# Mutating a nanobody against a bacterial tyrosine recombinase domain

The target is a bacterial protein containing a tyrosine recombinase domain, a fold known for cutting and rejoining DNA. Its binding site combines helices, strands and loops, with nonpolar patches set among charged side chains.

Target sequence: MPKQNRHDQADIWSADQFEQVMGELSPTMRSLFSICYYTGCRVSEARQLRAEDVVGETLVLRKATTKTKRTRAVPIHPKLKAVLEEAGLPNRGYLFPGRSGEQPITRQACDLALRKACDLLGLRGYSTHSNRRTWATRLDKAGVRLKAIQDLGGWSSMAALQRYLDVSEEEKVDAISQL

Starting nanobody: QVQLQESGGGLVQAGGSLRLSCAASGSGFVILYMGWYRQAPGKEREFVAGIDIIGDTMYADSVKGRFTISRDNAKNTVYLQMNSLKPEDTAVYYCAVSPYDERIRRTSLYSNPDYWGQGTQVTVSS

Computed backbone of the complex, before any changes:
């Protein structure tokens, strides 16, 4: 199933598709995926955010949660700021707590929430990686150099980013066939 | 650093149109966000429209439906198409950008852009 729809889904989330999917999520889950959409961070980073990581109009991705072992600070897009303010997220501890509050929401819970929202809209081929892949692909198509994409998105190496942008074997075959 | 050059301002009759442009120049930057702001005499500078590097747009309520922001990432240029102009749109229009500085890995805040153009006057006569 993913192979048949990959070209339709692989390039770019439209703003309309993003808004429709976010509209089917709880305010809390909308906030989590909006962070991924506007900053390019991993779901694994977003789900581990703490209240103190939101510093004014800056989002701090602590080195303990990143693969690069480097803290990075990204600006909070005005639309992201509005989403976060309306969600009523916790003012201490994890922004996205699990049942006990001692751990963040699980990756599986994030995956399920996104899949359920996409199913309600009849959208296929999306996963929790879709926001980060779309973000990187859009910047690449916008002409941003790979090193800058790597730094902004927190990939551990240029090779890791390149493999992340190098999608299915079908897309590689299509590119070669055009020589 | 980043240099900004606005153009396209001028005098126009109410109901008319103008197109503003702002080109950003400089190396070692990714221009994450480009915005238009305006300041009328005796008033505070106010946000008009903004666009991020992936094309997501924002508009002040006072200009929605009349103004359209766009950008050409290859040229690092932002445009503001201003239609159905009113006398209250009279102001100096400023381009501003929030870049990511690749050399020091530092990002400007969207609400307080580090780089501003010199401004271009828009005057709408009744």

Numbering runs sequentially along each chain, without an antibody numbering scheme. Nothing here is measured in a lab: the structures are predicted, and each outcome comes from a model's score for the interface. Every mutant is compared with the parent sequence, the best design up to that point. Mutated residues always belong to the nanobody, and the residues they touch belong to the target.

## F29I and T107V

Phe29 in CDR1 has no lasting contact, while Thr107 in CDR3 rests on target Pro75. The mutant is inferior by the score, so the starting design remains the parent. Ile29 finds no steady partner either, and Val107 keeps Pro75, so the contacts do not explain the decline.

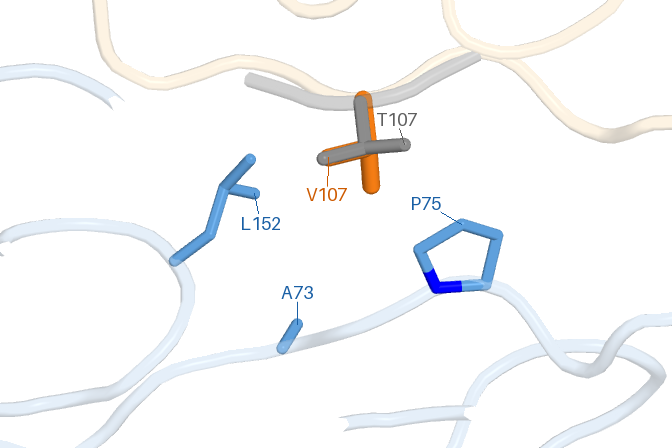
T107V near Ala73, Pro75 and Leu152, with the old side chain gray, the new one orange and target residues blue. The close-ups each come from a single predicted structure, whose polar contacts are dashed; the text goes by what most predictions agree on, which may be fewer bonds.

## I53V and L109G

Ile53 in CDR2 lies against target Leu139, and Leu109 in CDR3 against Glu57. By the score this pair is superior, and it becomes the parent sequence.

Val53 shifts to target Val144, while Gly109 only grazes Glu57. Hydrogen bonds appear from the nanobody's Phe29 backbone to Arg145, its framework Asn73 to the Ala142 backbone, and its Tyr110 backbone to Glu57. Smaller side chains may let the loops settle closer, though neither mutation can be credited alone.

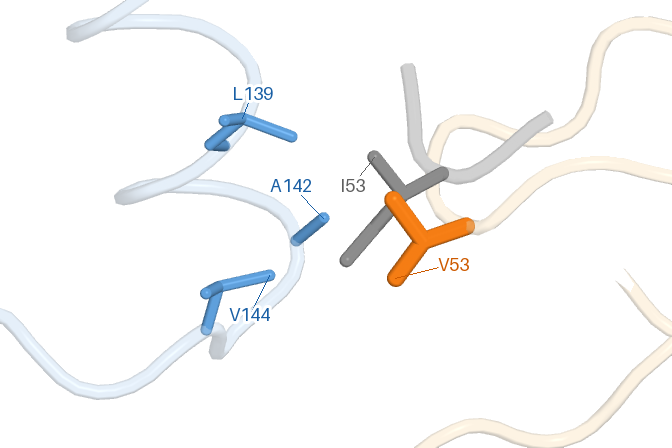
I53V with target Leu139, Ala142 and Val144.

## I54V, Y100L and T107S

Ile54 packs against target Arg138, Tyr100 against Leu152 and Thr107 against Pro75. The result is far inferior, and the parent stays. The model cannot place this nanobody reliably. All three side chains shrink, which may remove too much packing surface.

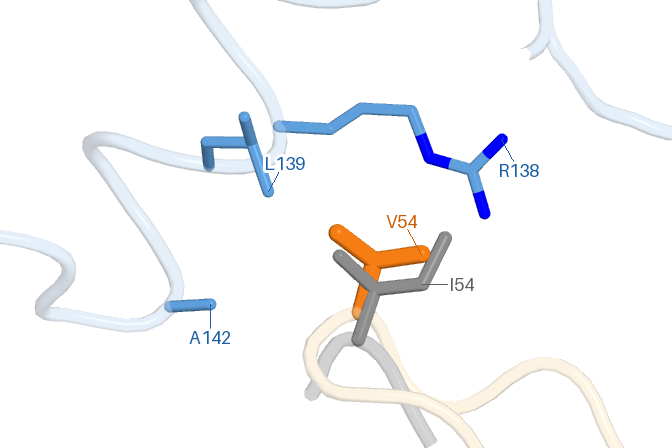
I54V with target Arg138, Leu139 and Ala142.

## V30I, R105D and S111H

Val30 touches target Val144, and Ser111 hydrogen-bonds to Glu57. Arg105 forms a salt bridge with Asp151, despite the nearby positive charges of target Arg70 and Lys147. The score rates the mutant far inferior, and it is dropped. No dependable binding geometry emerges. Aspartate could repel Asp151, and histidine may not fit where serine does.

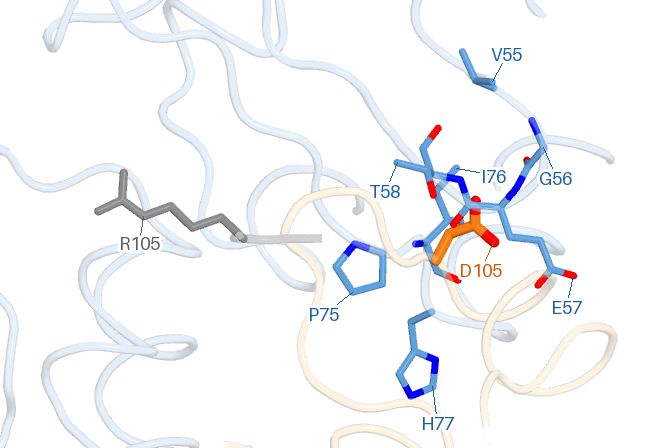
R105D, with the mutant overlaid on the parent's pose and target Glu57, Pro75 and His77 among the residues drawn.

## Y33D, Y100F and S111G

Tyr33 leans on target Pro78, Tyr100 contacts Leu152, and Ser111 bonds to Glu57. This combination is far inferior and is set aside, its placement uncertain. Plausibly, the lost ring at 33 and lost hydroxyl at 111 outweigh the ring retained at 100.

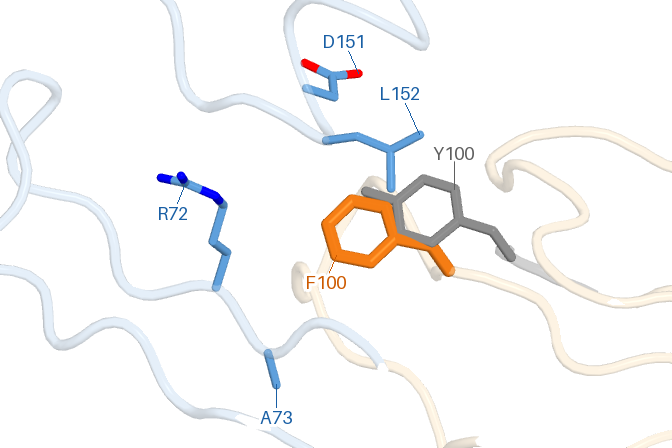
Y100F with target Arg72, Ala73, Asp151 and Leu152.

## F29L, D52E and Y100M

Phe29 reaches target Arg145 through its backbone, Asp52 hydrogen-bonds to His77, and Tyr100 meets Leu152. The mutant is far inferior by the score, leaving the parent unchanged. Without a trustworthy structure, we can only suspect that glutamate overshoots His77 or that methionine poorly replaces a flat ring.

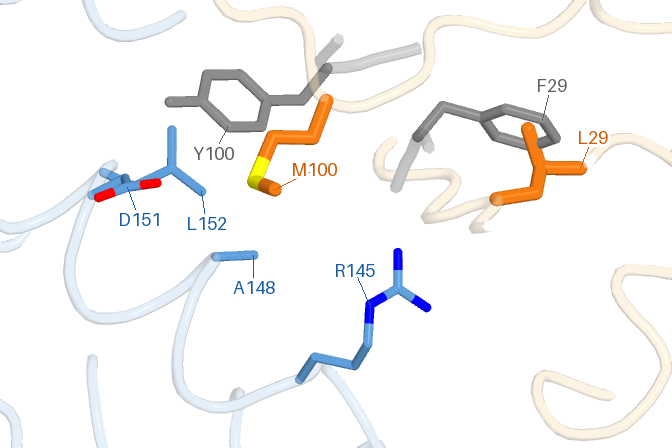
Y100M and F29L overlaid on the parent's pose, with target Arg145, Ala148, Asp151 and Leu152.

## I54R and D56E

Ile54 sits against target Arg138, and Asp56 forms a salt bridge with Lys79. The pair scores as inferior and is not kept.

Both new residues hydrogen-bond to target Tyr37, and Glu56 preserves the bridge. However, Arg54 brings positive charge close to Arg138, and the nanobody's Phe29 and Val53 lose their contacts. Those costs may exceed the gain from new hydrogen bonds.

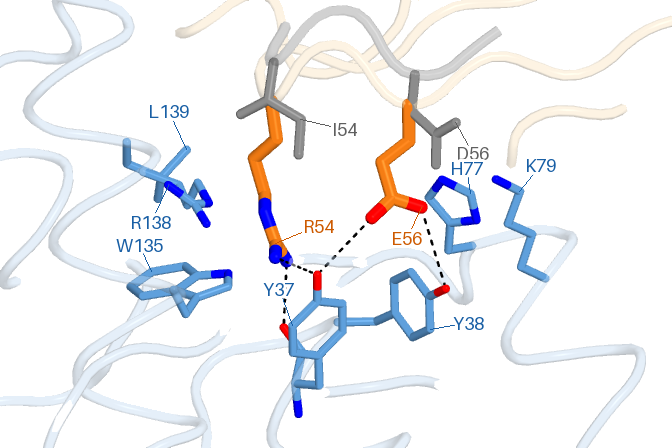
I54R and D56E among target Tyr37, Lys79, Arg138 and Leu139.

## R105Y and S111F

Arg105 pairs with target Asp151, and Ser111 holds Glu57 through both side chain and backbone. Far inferior by the score, the mutant is discarded.

Tyr105 still touches Asp151 but cannot form a salt bridge. Phe111 packs against Glu57 and Pro78, keeping only the backbone bond, while nanobody Asp56 trades Lys79 for Arg138. Aromatic bulk seems a poor substitute for these polar interactions.

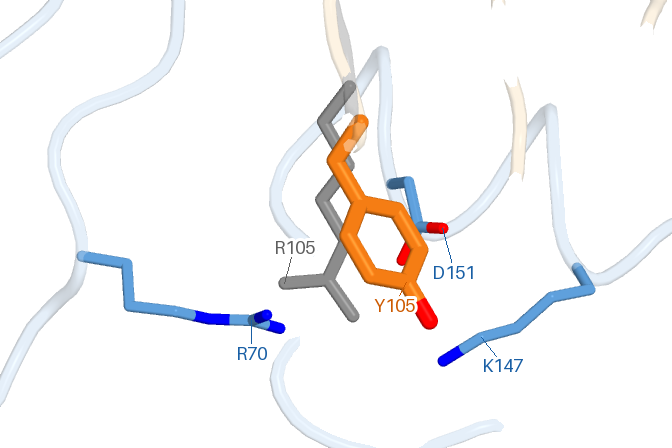
R105Y with target Arg70, Lys147 and Asp151.

## R105T and S111G

The same partners of target Asp151 and Glu57 now become smaller. This mutant is also far inferior, so the parent stands. Thr105 and Gly111 hardly reach those acids, and nanobody Tyr110 loses its backbone bond to Glu57. A new hydrogen bond from nanobody Tyr100 to Asp151 apparently cannot compensate.

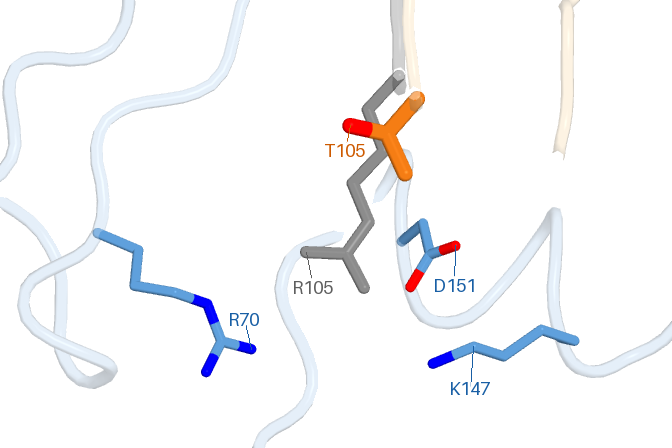
R105T with target Arg70, Lys147 and Asp151.

## F29D and V30K

Phe29 makes its backbone bond to target Arg145, and Val30 nestles against Val144. The score finds the mutant inferior, and it is not carried forward.

Asp29 gains a salt bridge with Arg145, but Lys30 moves to Gly143, leaving nanobody Leu32 to contact Val144. The nanobody's Tyr110 also loses its bond to Glu57. An exposed salt bridge competes with water and may not repay these disturbances.

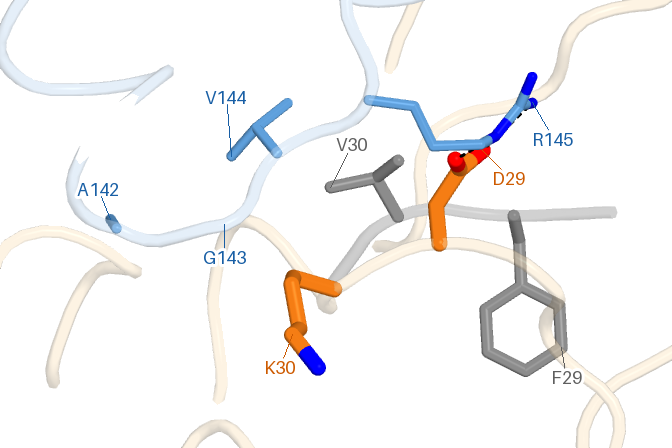
V30K and F29D, with the parent overlaid on the new pose, near target Gly143, Val144 and Arg145.

## L32W and Y33M

Leu32 only brushes target Pro75 and Leu152, while Tyr33 rests on Pro78. The outcome is far inferior, and the parent is retained. The model finds no convincing arrangement, perhaps because tryptophan crowds the interface or the tyrosine ring is missed.

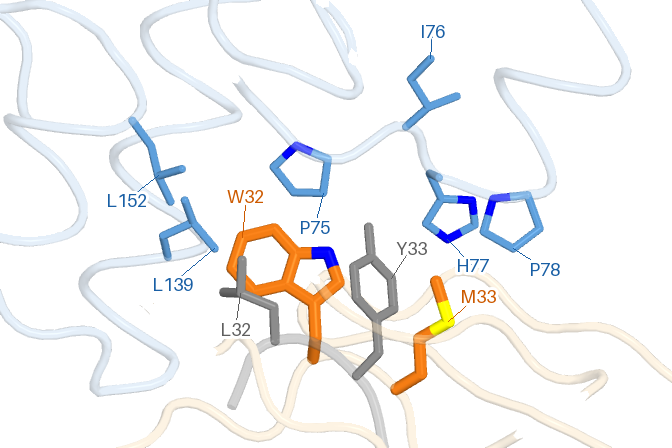
L32W and Y33M with target Pro75, Pro78 and Leu152.

## I54M and M58Y

Ile54 contacts target Arg138, and Met58 covers Pro78. By the score the mutant is inferior, so neither mutation stays.

Met54 spreads across Trp135, Arg138 and Leu139, and Tyr58 hydrogen-bonds to His77. Meanwhile, the nanobody's Tyr33 and Met58 packing on Pro78 disappears, as does its Phe29 bond to Arg145. The larger side chains may displace as much as they add.

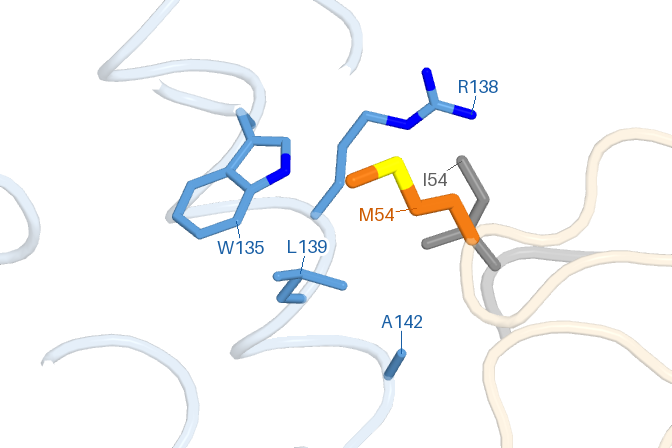
I54M with target Trp135, Arg138, Leu139 and Ala142.

## T57D and Y100I

Nanobody Thr57 scarcely meets target Lys79, while Tyr100 lies on Leu152. The pair is far inferior and is left behind, with no reliable placement. Every mutant replacing Tyr100 has ended this way, suggesting that tyrosine matters there, although other mutations always accompany the change.

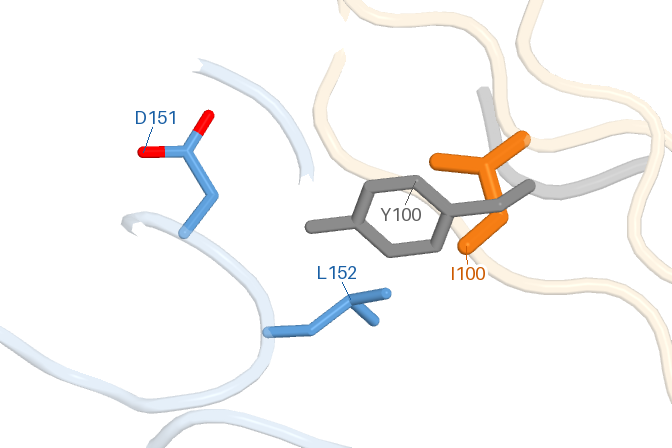
Y100I with target Asp151 and Leu152.

## F29Y, R105H and T107W

Phe29 bonds to target Arg145, Arg105 pairs with Asp151, and Thr107 touches Pro75. The score ranks the trio inferior, and the parent holds.

Tyr29 has no steady partner, and Trp107 adds none beyond Pro75. His105 touches Asp151 without a salt bridge, as expected of a mostly neutral side chain. The missing polar links are a likely cost.

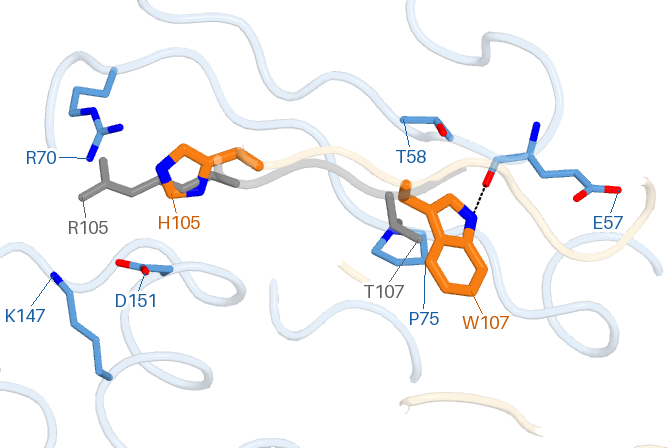
R105H and T107W with target Arg70, Pro75, Lys147 and Asp151.

## R105Q and G109K

Arg105 bridges to target Asp151, while Gly109 lies at the edge of Glu57. The mutant is inferior and is not adopted. Gln105 hydrogen-bonds to Asp151, and Lys109 hardly engages Glu57 despite their opposite charges. A neutral hydrogen bond probably falls short of arginine's salt bridge.

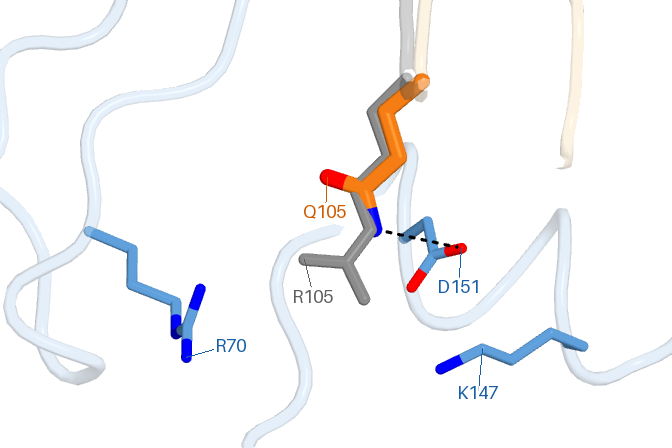
R105Q with target Arg70, Lys147 and Asp151.

## D52F, T107V and N112K

Asp52 hydrogen-bonds to target His77, Thr107 rests on Pro75, and Asn112 skims Glu57. This mutant is superior by the score, and all three mutations enter the parent sequence.

Phe52 packs against His77 and Pro78, and Val107 extends across Ala73, Val74 and Pro75, while Lys112 has no steady contact. Nanobody Asp56 now hydrogen-bonds to His77 and forms a salt bridge with Arg138. Better nonpolar coverage is a plausible reason. Yet T107V was inferior alongside F29I, so its own contribution is unresolved.

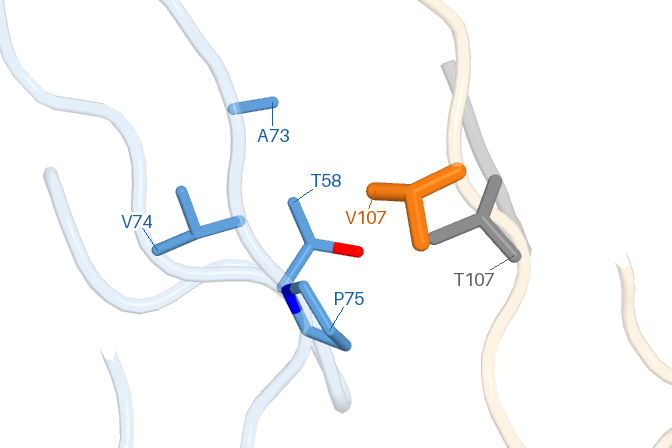
T107V with target Thr58, Ala73, Val74 and Pro75.

## V107I and Y110D

Val107 covers target Ala73, Val74 and Pro75. Tyr110 packs against Glu57 and Pro78 and bonds to Glu57 through its backbone. The mutant is far inferior, so the parent remains. The model cannot dock it with confidence, possibly because aspartate removes a ring and puts negative charge beside Glu57.

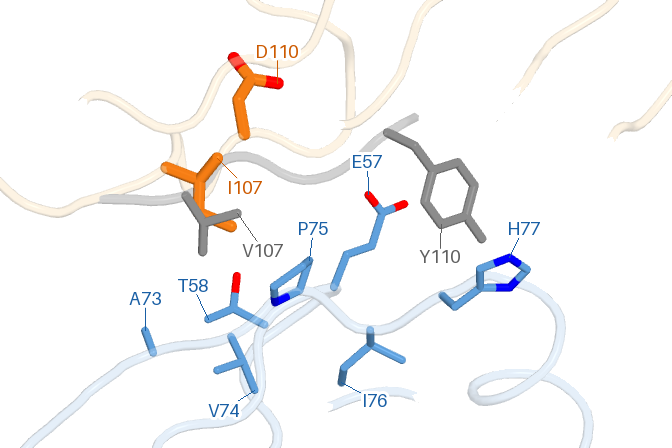
V107I and Y110D overlaid on the parent's pose, with target Glu57, Ala73, Val74 and Pro75.

## The final design

The best design carries D52F, I53V, T107V, L109G and N112K. It is far superior to the start by the score, and its interface is predicted with confidence.

Final nanobody: QVQLQESGGGLVQAGGSLRLSCAASGSGFVILYMGWYRQAPGKEREFVAGIFVIGDTMYADSVKGRFTISRDNAKNTVYLQMNSLKPEDTAVYYCAVSPYDERIRRVSGYSKPDYWGQGTQVTVSS

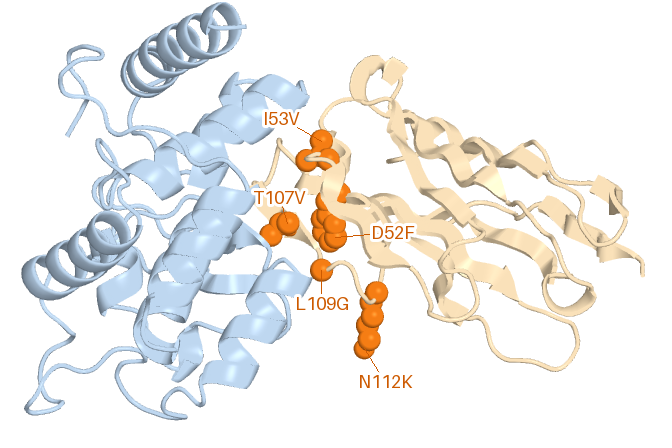
The final complex, with the target pale blue, the nanobody pale orange and side chains that differ from the start as orange spheres.

## What this target wants

The predictions favor nonpolar packing framed by specific polar contacts. Compact nanobody side chains suit several patches: Val30 and Val53 on target Val144, Ile54 on Arg138 and Leu139, and Val107 on Ala73 through Pro75. Around target His77 and Pro78, the favored cover is Phe52, Met58 and Tyr110, while Tyr100 lies across Ala148 and Leu152.

The favored salt bridges join nanobody Arg105 to target Asp151, Asp56 to Arg138, and Glu102 to Arg145. Target Glu57 is best met by the small hydroxyl side chain of Ser111 and the backbones of Tyr110 and Ser111.

The predictions argue against replacing the nanobody's Tyr100, Arg105 or Ser111, placing like charges beside target Arg138, Asp151 or Glu57, and adding bulk that displaces existing contacts. Because the mutations always come in groups, these preferences are inferences, and real binding remains untested.